# Shaping an antibody against a DUF7489 domain

How does an antibody grip a surface where charged side chains lie among nonpolar ones and glycine-rich loop backbone? Burying nonpolar groups is generally favorable, but polar groups stripped of water need new partners. That is the problem posed by the target, a DUF7489 domain-containing protein from Actinomycetes.

Target sequence: MVKSRKVQEEDAWDGVVADKTRRSTDGSGLYHYVEVRLSGGGTGRFRVDKALWETLSVGDRLVKEAGAAAPARA

Starting antibody Fv: VH: EVQLVQSGAEVKKPGSSVKVSCKASGGKFRNYTISWVRQAPGQGLEWMGGILLLFDTENYAQKFQGRVTITADESTSTAYMELSSLRSEDTAVYYCARSEGFTTYLDSWGQGTLVTVSS VL: NFMLTQPHSVSESPGKTVTISCTRSSGNIGSNFVYWYQQRPGSAPTTVIYRNTNRPSGVPDRFSGSIDSSSNSASLTISGLKTEDEADYYCQSDDTTDPVIVFGGGTKLTVL

In silico complex, binder last:
Amino acid sequence: MVKSRKVQEEDAWDGVVADKTRRSTDGSGLYHYVEVRLSGGGTGRFRVDKALWETLSVGDRLVKEAGAAAPARA
Amino acid sequence: EVQLVQSGAEVKKPGSSVKVSCKASGGKFRNYTISWVRQAPGQGLEWMGGILLLFDTENYAQKFQGRVTITADESTSTAYMELSSLRSEDTAVYYCARSEGFTTYLDSWGQGTLVTVSS
Amino acid sequence: NFMLTQPHSVSESPGKTVTISCTRSSGNIGSNFVYWYQQRPGSAPTTVIYRNTNRPSGVPDRFSGSIDSSSNSASLTISGLKTEDEADYYCQSDDTTDPVIVFGGGTKLTVL
């Protein structure tokens, strides 16, 4: 089971985008989230930057390599 | 580069248990999923289960649930697979293999450990 | 749970091309990555294709992987066959619903 988290550089995972959401912060900004069904099992919810989030659709494959700052569409 | 070195061959009697070790070098051990895969003589590869310390996650193939225990010791960078209630059909080469994090790509393999179960 | 089905054996002459299929019994082959491993007698498996189509460093470009959604299968294609390619080949995939790794039954490649 993977809890919601900001993506860390050392993280490695891959999976399929199951959902996309946006949430207001304390009235001033938007955080962008993806829910990913992980290849190793379970679901992760990751905060990603707006630019990446806007390119993604449900069903897209995402890969996060260890050492990368962010995941990338595969 | 990650290297995986396994313990030596074992000969066991039916009904006993075996514990095979897999020592990893290179990289951060707690970020690895270590999987165990066996191969009976002349047969294919069969996944048994795996462990990932980073998220305290263990998964087992249904066939082995209740008979296999996979553990790891971060301080020695060593994973272990223990198979109990051995039968002759458990005679196989047992491999450990590594994946990064929550991936299932087995990108590095140990040399294999032959376990022979004979009466 | 699902199965991956491979032909038991294939053979072809040096210099020719062979394709090894890997058919998924349930779920969409394209929803999860496929990996291909080569295993020579007495040795641990080594990777020839990862994440459907990619070659690790050191694997010659005559090895290629592909996915066919219409037949729900993956394929490993080896062109310019060499006698050193004679080995067992396994496909592998997984399931994001259940945390399992599944191997195909394996294909023995003979280079005549």

Antibody residues are marked HC (heavy chain) or LC (light chain) and numbered sequentially along each chain. All structures and outcomes are computed rather than measured, with each effect coming from a comparison of predicted interfaces. Each design makes its swaps on the running best, initially the starting antibody, and is judged against it.

## The light chain loops and the base of CDR-H3

Q: What does LC D95Y, in CDR-L3, do?

A: It gives a predicted loss. The aspartate only grazes target S39, and with tyrosine the antibody cannot be placed reliably, so the contacts leave the cause open.

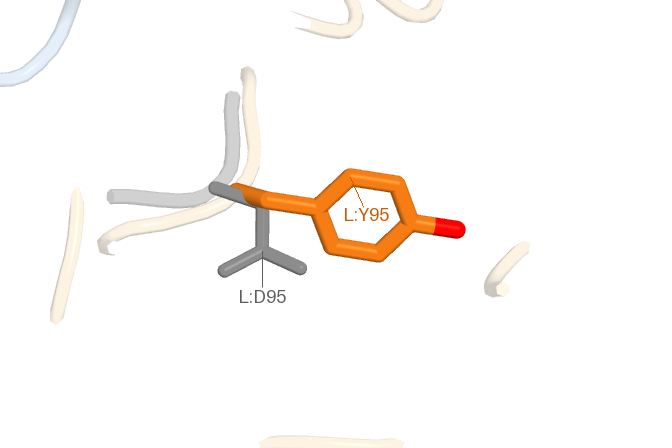
LC D95Y, with the old side chain gray and the new one orange; target residues, blue in these close-ups, are too distant to appear here. These views use one predicted model apiece and draw its polar contacts as dashes; the discussion ignores those that don't recur across predictions.

Q: What happens with HC E100Y in CDR-H3 and LC N32R in CDR-L1?

A: The predicted loss is large. HC E100 lightly touches target A12 and A66, LC N32 brushes target R61, and the variant has no dependable pose. Crowding by tyrosine or repulsion between arginines could contribute, but the pair cannot be separated.

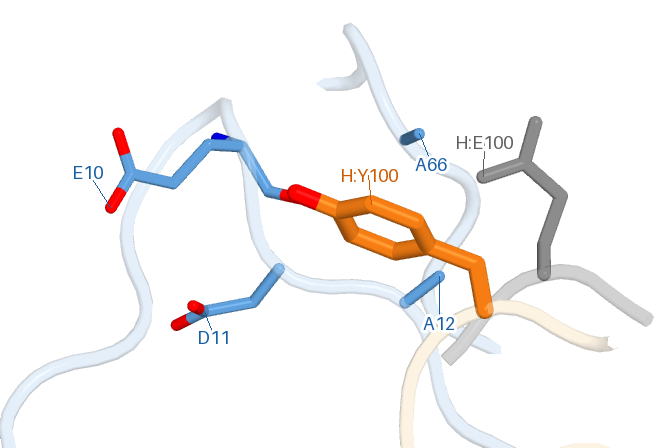
HC E100Y with target E10, D11, A12 and A66.

Q: How does LC T96R fare in CDR-L3?

A: The predicted effect is negative. Threonine rests against target R37 and L38, while the arginine's placement is uncertain. A positive charge may be unwelcome so near target R37.

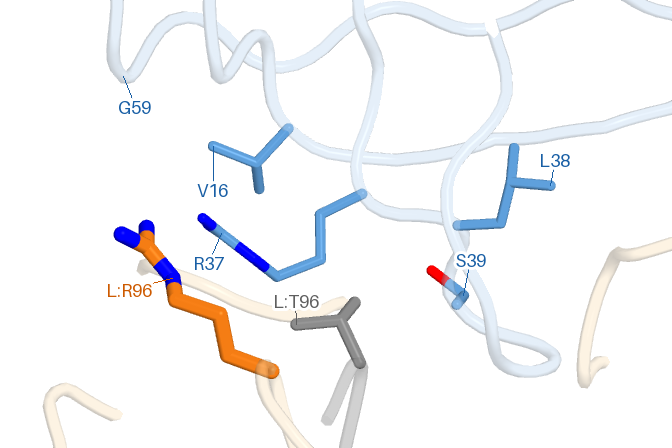
LC T96R with target V16, R37, L38 and S39.

Q: What follows from HC G101N in CDR-H3 plus LC R51Q in CDR-L2?

A: A large predicted loss follows. HC G101 makes only faint contact with target A12, but LC R51 lies against target V63 and forms a salt bridge with target E65. Neutral glutamine cannot keep that charge pair. This is a plausible cause, though with two swaps and no reliable pose it remains an inference.

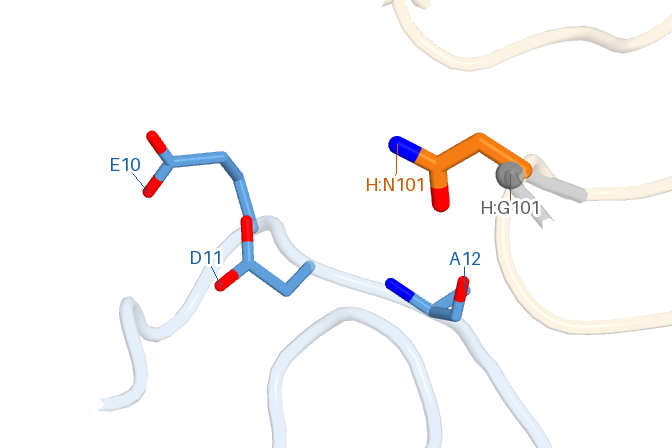
HC G101N, laid onto the earlier design's pose, with target E10, D11 and A12.

Q: And LC F33Y in CDR-L1 together with LC R51H?

A: The predicted effect is strongly negative. LC F33 normally covers target D14, R61 and V63, sharing the valine with LC R51. Tyrosine adds a hydroxyl, while histidine is shorter than arginine and mostly uncharged. Either might upset this patch, but the variant's pose is too uncertain to tell.

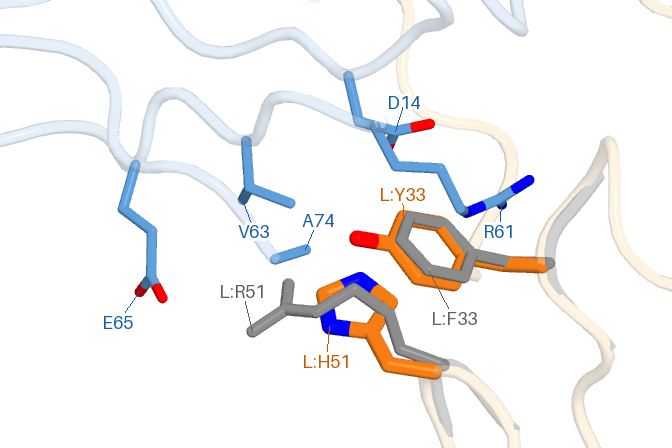
LC F33Y and LC R51H, laid onto the earlier design's pose, with target D14, R61, V63 and E65.

Q: What does HC E100W do alone?

A: It brings a large predicted loss. Glutamate's glancing contacts with target A12 and A66 give way to an unresolved pose. Both designs with a ring here fare poorly, suggesting limited room or a role for the negative charge.

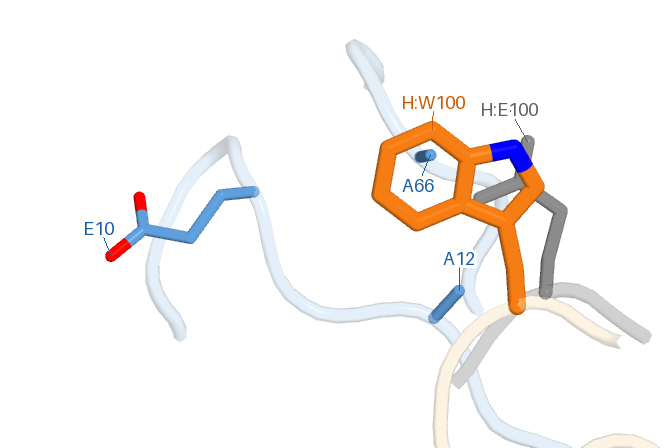
HC E100W with target E10, A12 and A66.

## The heavy chain loops and their light chain neighbors

Q: What comes of HC Y105R, in CDR-H3?

A: The predicted gain is large, and this design becomes the running best. Neither side chain touches the target steadily, yet the pose shifts. HC F55 gains packing with target G42, HC E100 with target A12, and HC F102 with target V7. Meanwhile LC G30 loses its backbone hydrogen bond to target R61, and LC D94 and LC T96 lose packing with target S39 and R37, respectively. The swap appears to act indirectly, perhaps by reseating CDR-H3.

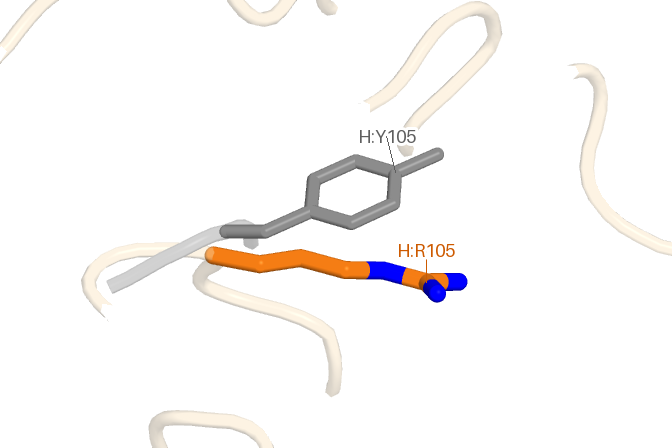
HC Y105R, with no target residue near enough to draw.

Q: With HC Y105R carried forward, what does HC F55T do in CDR-H2?

A: It causes a large predicted loss. The ring nestles against target V7, L38, G42 and T43, whereas threonine merely skims target S4. The small polar side chain seems unable to fill that space.

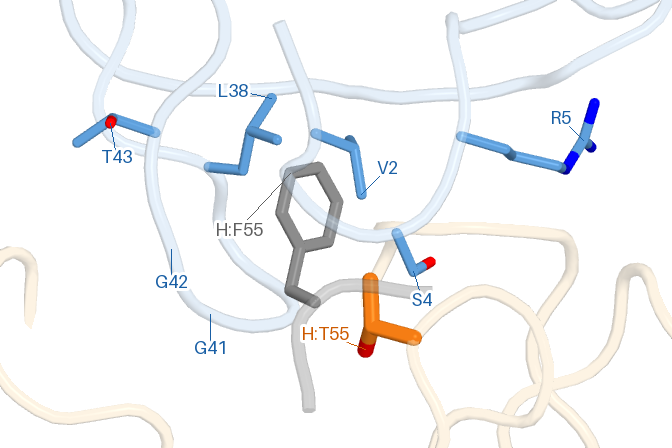
HC F55T with target S4, L38, G42 and T43.

Q: How do HC F55A and LC F33A fare together?

A: Their predicted effect is strongly negative. One swap removes the ring just described, and the other removes the ring over target D14, R61, V63 and A74. No trustworthy pose remains. Lost packing is the likely cause, although each swap's share is unknown.

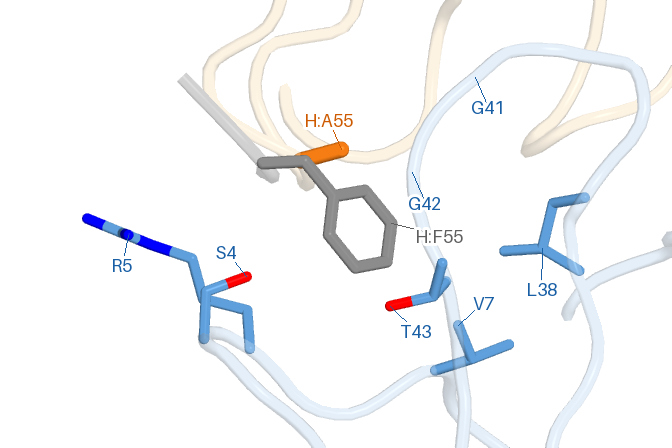
HC F55A, laid onto the earlier design's pose, with target V7, L38, G42 and T43.

Q: What about HC R30S in CDR-H1 with HC L54I in CDR-H2?

A: The predicted effect is about neutral, so neither is kept. HC position 30 has no lasting target contact in either form. HC L54 leans on target K6 and the isoleucine on target R5, apparently an even trade.

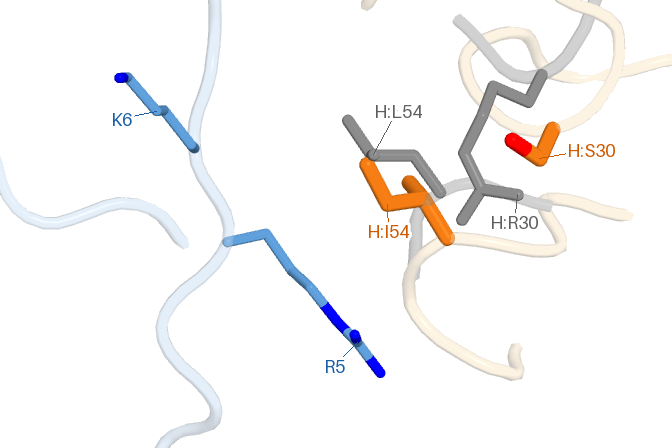
HC L54I and HC R30S with target R5 and K6.

Q: What if HC L54R accompanies HC F102I in CDR-H3?

A: The result is a predicted loss. HC R54 leaves target K6 for Q8 and forms a salt bridge with target D11. HC F102 fits against target V7, D11, W13 and L38, with backbone hydrogen bonds to target A12 and G40. Isoleucine retains the A12 bond and packs only against target L38 and G40.

Elsewhere, LC P99 meets target G41, but HC F55 loses target G42 and LC T96 loses a backbone hydrogen bond to target R37. The new salt bridge seemingly cannot repay these losses.

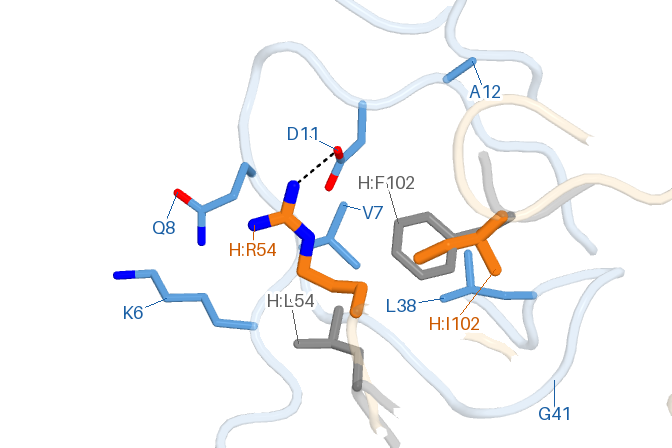
HC F102I and HC L54R with target K6, V7, Q8, D11, A12 and L38.

Q: How does CDR-L3 respond to LC T96Q?

A: There is essentially no predicted change, and the running best stands. Both side chains touch target V16, though the backbone hydrogen bond to target R37 disappears. That bond looks dispensable, and neutral glutamine seems tolerated where arginine, in the earlier pose, is not.

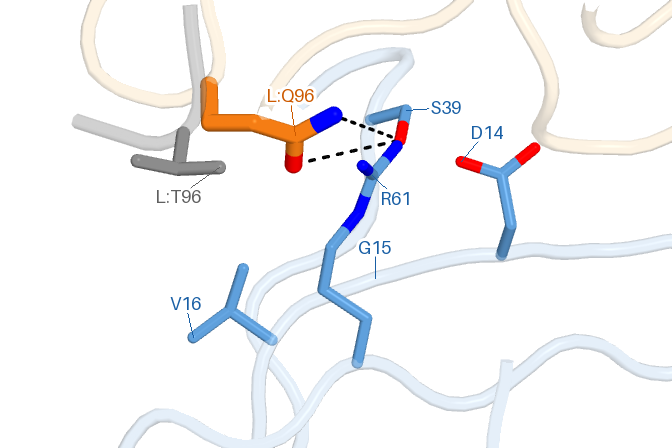
LC T96Q with target D14, V16, S39 and R61.

Q: What does HC F102V do by itself?

A: Its predicted effect is negative. Valine makes backbone hydrogen bonds to target A12 and D14 and still meets target L38, but loses the bond to target G40 and the packing with target V7, D11 and W13. HC T103 also slips off target A12. Backbone pairing apparently cannot replace the ring's reach.

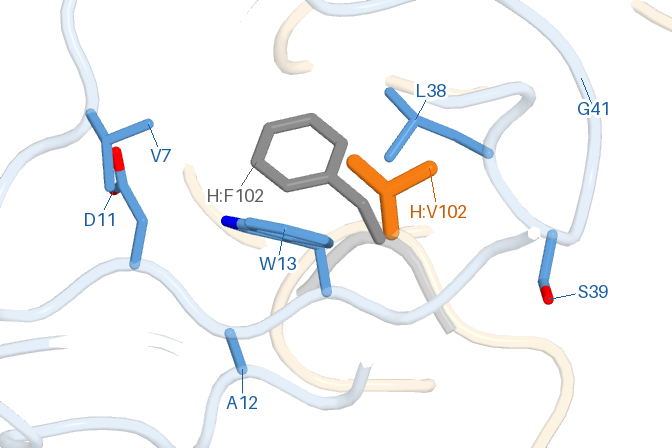
HC F102V with target V7, D11, A12, W13 and L38.

Q: What results from LC N32L plus LC R51P?

A: The design shows a large predicted loss. LC N32 has only marginal contact with target R61, whereas LC R51 holds target V63 and E65. Proline removes the charge and may distort CDR-L2, but the pose is unreliable and leucine could share the blame.

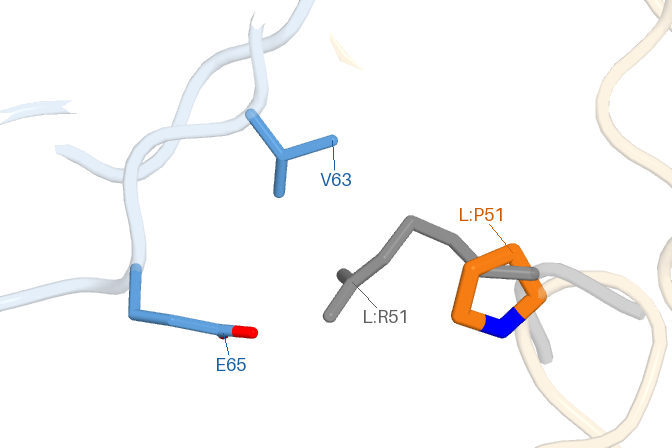
LC R51P, laid onto the earlier design's pose, with target V63 and E65.

## CDR-H2 and the interface rim

Q: What is the effect of HC L52W, in CDR-H2?

A: It produces a predicted loss. Leucine just reaches target G40 and G41, while tryptophan presses against target G40 and hydrogen-bonds to its backbone. These added contacts do not explain the loss, though the bulk may carry a cost.

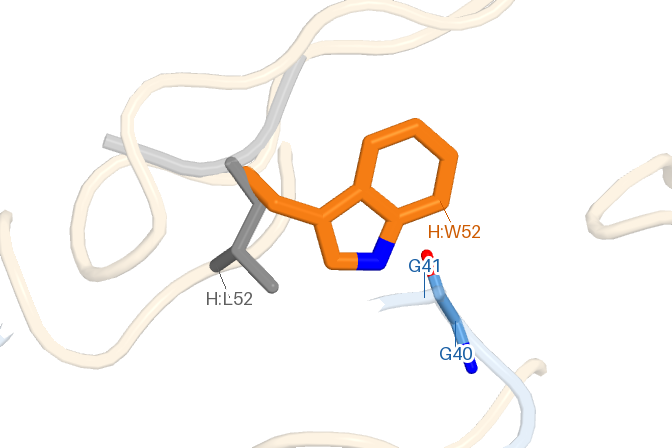
HC L52W with target G40 and G41.

Q: What happens when HC R30S joins LC V100I, in CDR-L3?

A: The predicted effect is positive, and both swaps enter the running best. Neither position contacts the target steadily, before or after, but HC N31 gains hydrogen bonds to target D11 and the backbone of target K6. The benefit looks indirect, and neither swap is tested alone.

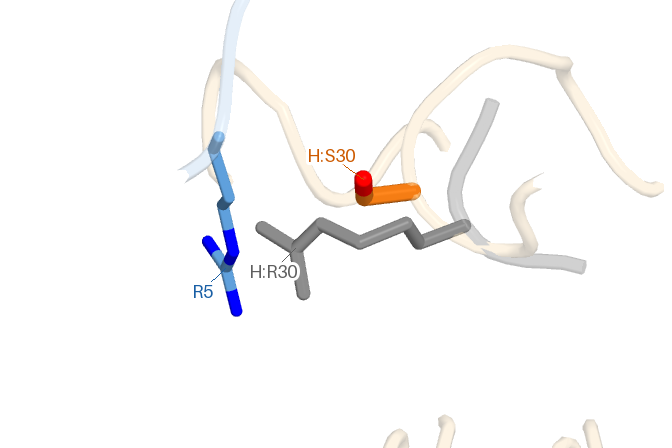
HC R30S with target R5.

Q: How does HC L54F fare?

A: It yields a predicted gain and is carried forward. Leucine now lies along target R5 and K6, and phenylalanine extends that contact to target V7. Elsewhere, hydrogen bonds from HC N31 to target D11 and from HC T33 to the target G40 backbone disappear, as does HC F102's packing with target L38. The broader nonpolar face plausibly outweighs those losses.

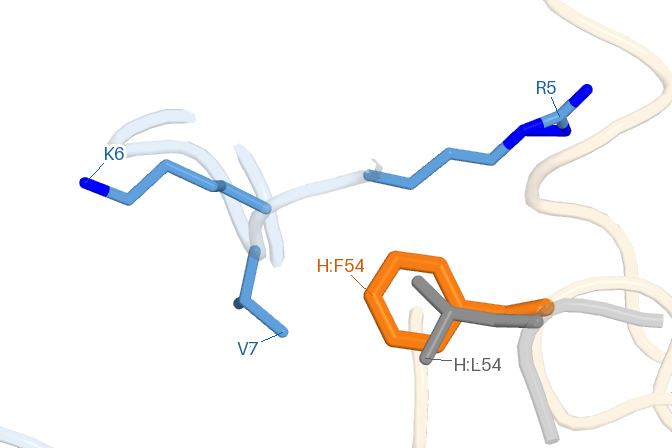
HC L54F with target R5, K6 and V7.

Q: What does LC S31A do in CDR-L1?

A: The predicted effect is roughly neutral, and serine stays. Both residues hydrogen-bond to target R61 through their backbone, which probably makes the hydroxyl unnecessary.

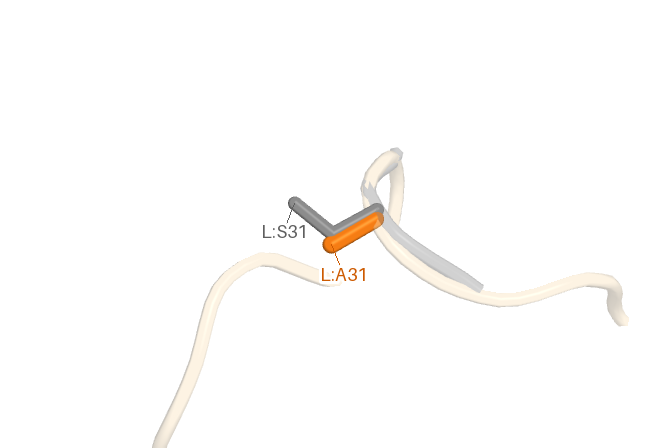
LC S31A, with no target residue near enough to draw.

## The whole interface

The overall best design carries HC R30S, HC L54F, HC Y105R and LC V100I. It shows a large predicted gain over the start, and its interface is modelled with confidence.

Final sequence: VH: EVQLVQSGAEVKKPGSSVKVSCKASGGKFSNYTISWVRQAPGQGLEWMGGILLFFDTENYAQKFQGRVTITADESTSTAYMELSSLRSEDTAVYYCARSEGFTTRLDSWGQGTLVTVSS VL: NFMLTQPHSVSESPGKTVTISCTRSSGNIGSNFVYWYQQRPGSAPTTVIYRNTNRPSGVPDRFSGSIDSSSNSASLTISGLKTEDEADYYCQSDDTTDPIIVFGGGTKLTVL

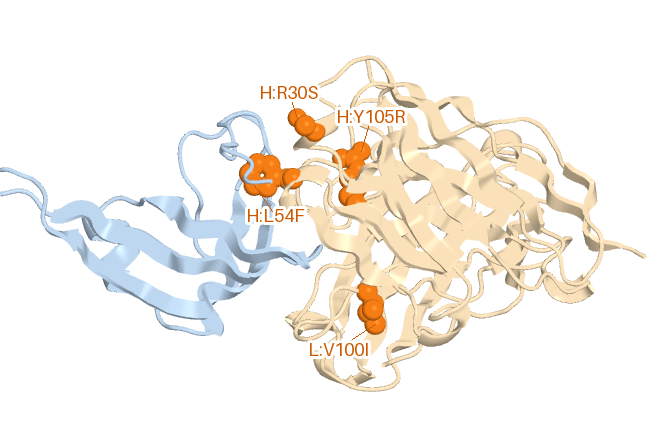
The final complex, with the target pale blue, the antibody pale orange and side chains that differ from the start as orange spheres.

What does this target want? The predictions favor aromatic rings at HC F54, against target R5, K6 and V7, at HC F55, against target L38, G42 and T43, and at HC F102, against target V7, D11 and W13. Backbone hydrogen bonds from HC F102 to target A12 and from LC S31 to target R61 accompany this packing, along with a salt bridge from framework residue HC E74 to target R5. Arginine is favored over tyrosine at HC position 105, despite making no steady contact.

On the light chain, the predictions favor keeping the LC F33 ring over target D14, R61 and V63, and the positive LC R51 beside target E65, although that evidence comes from paired swaps. They argue against shrinking HC F55 or HC F102, placing bulky rings at HC L52, HC E100 or LC D95, and putting arginine at LC T96.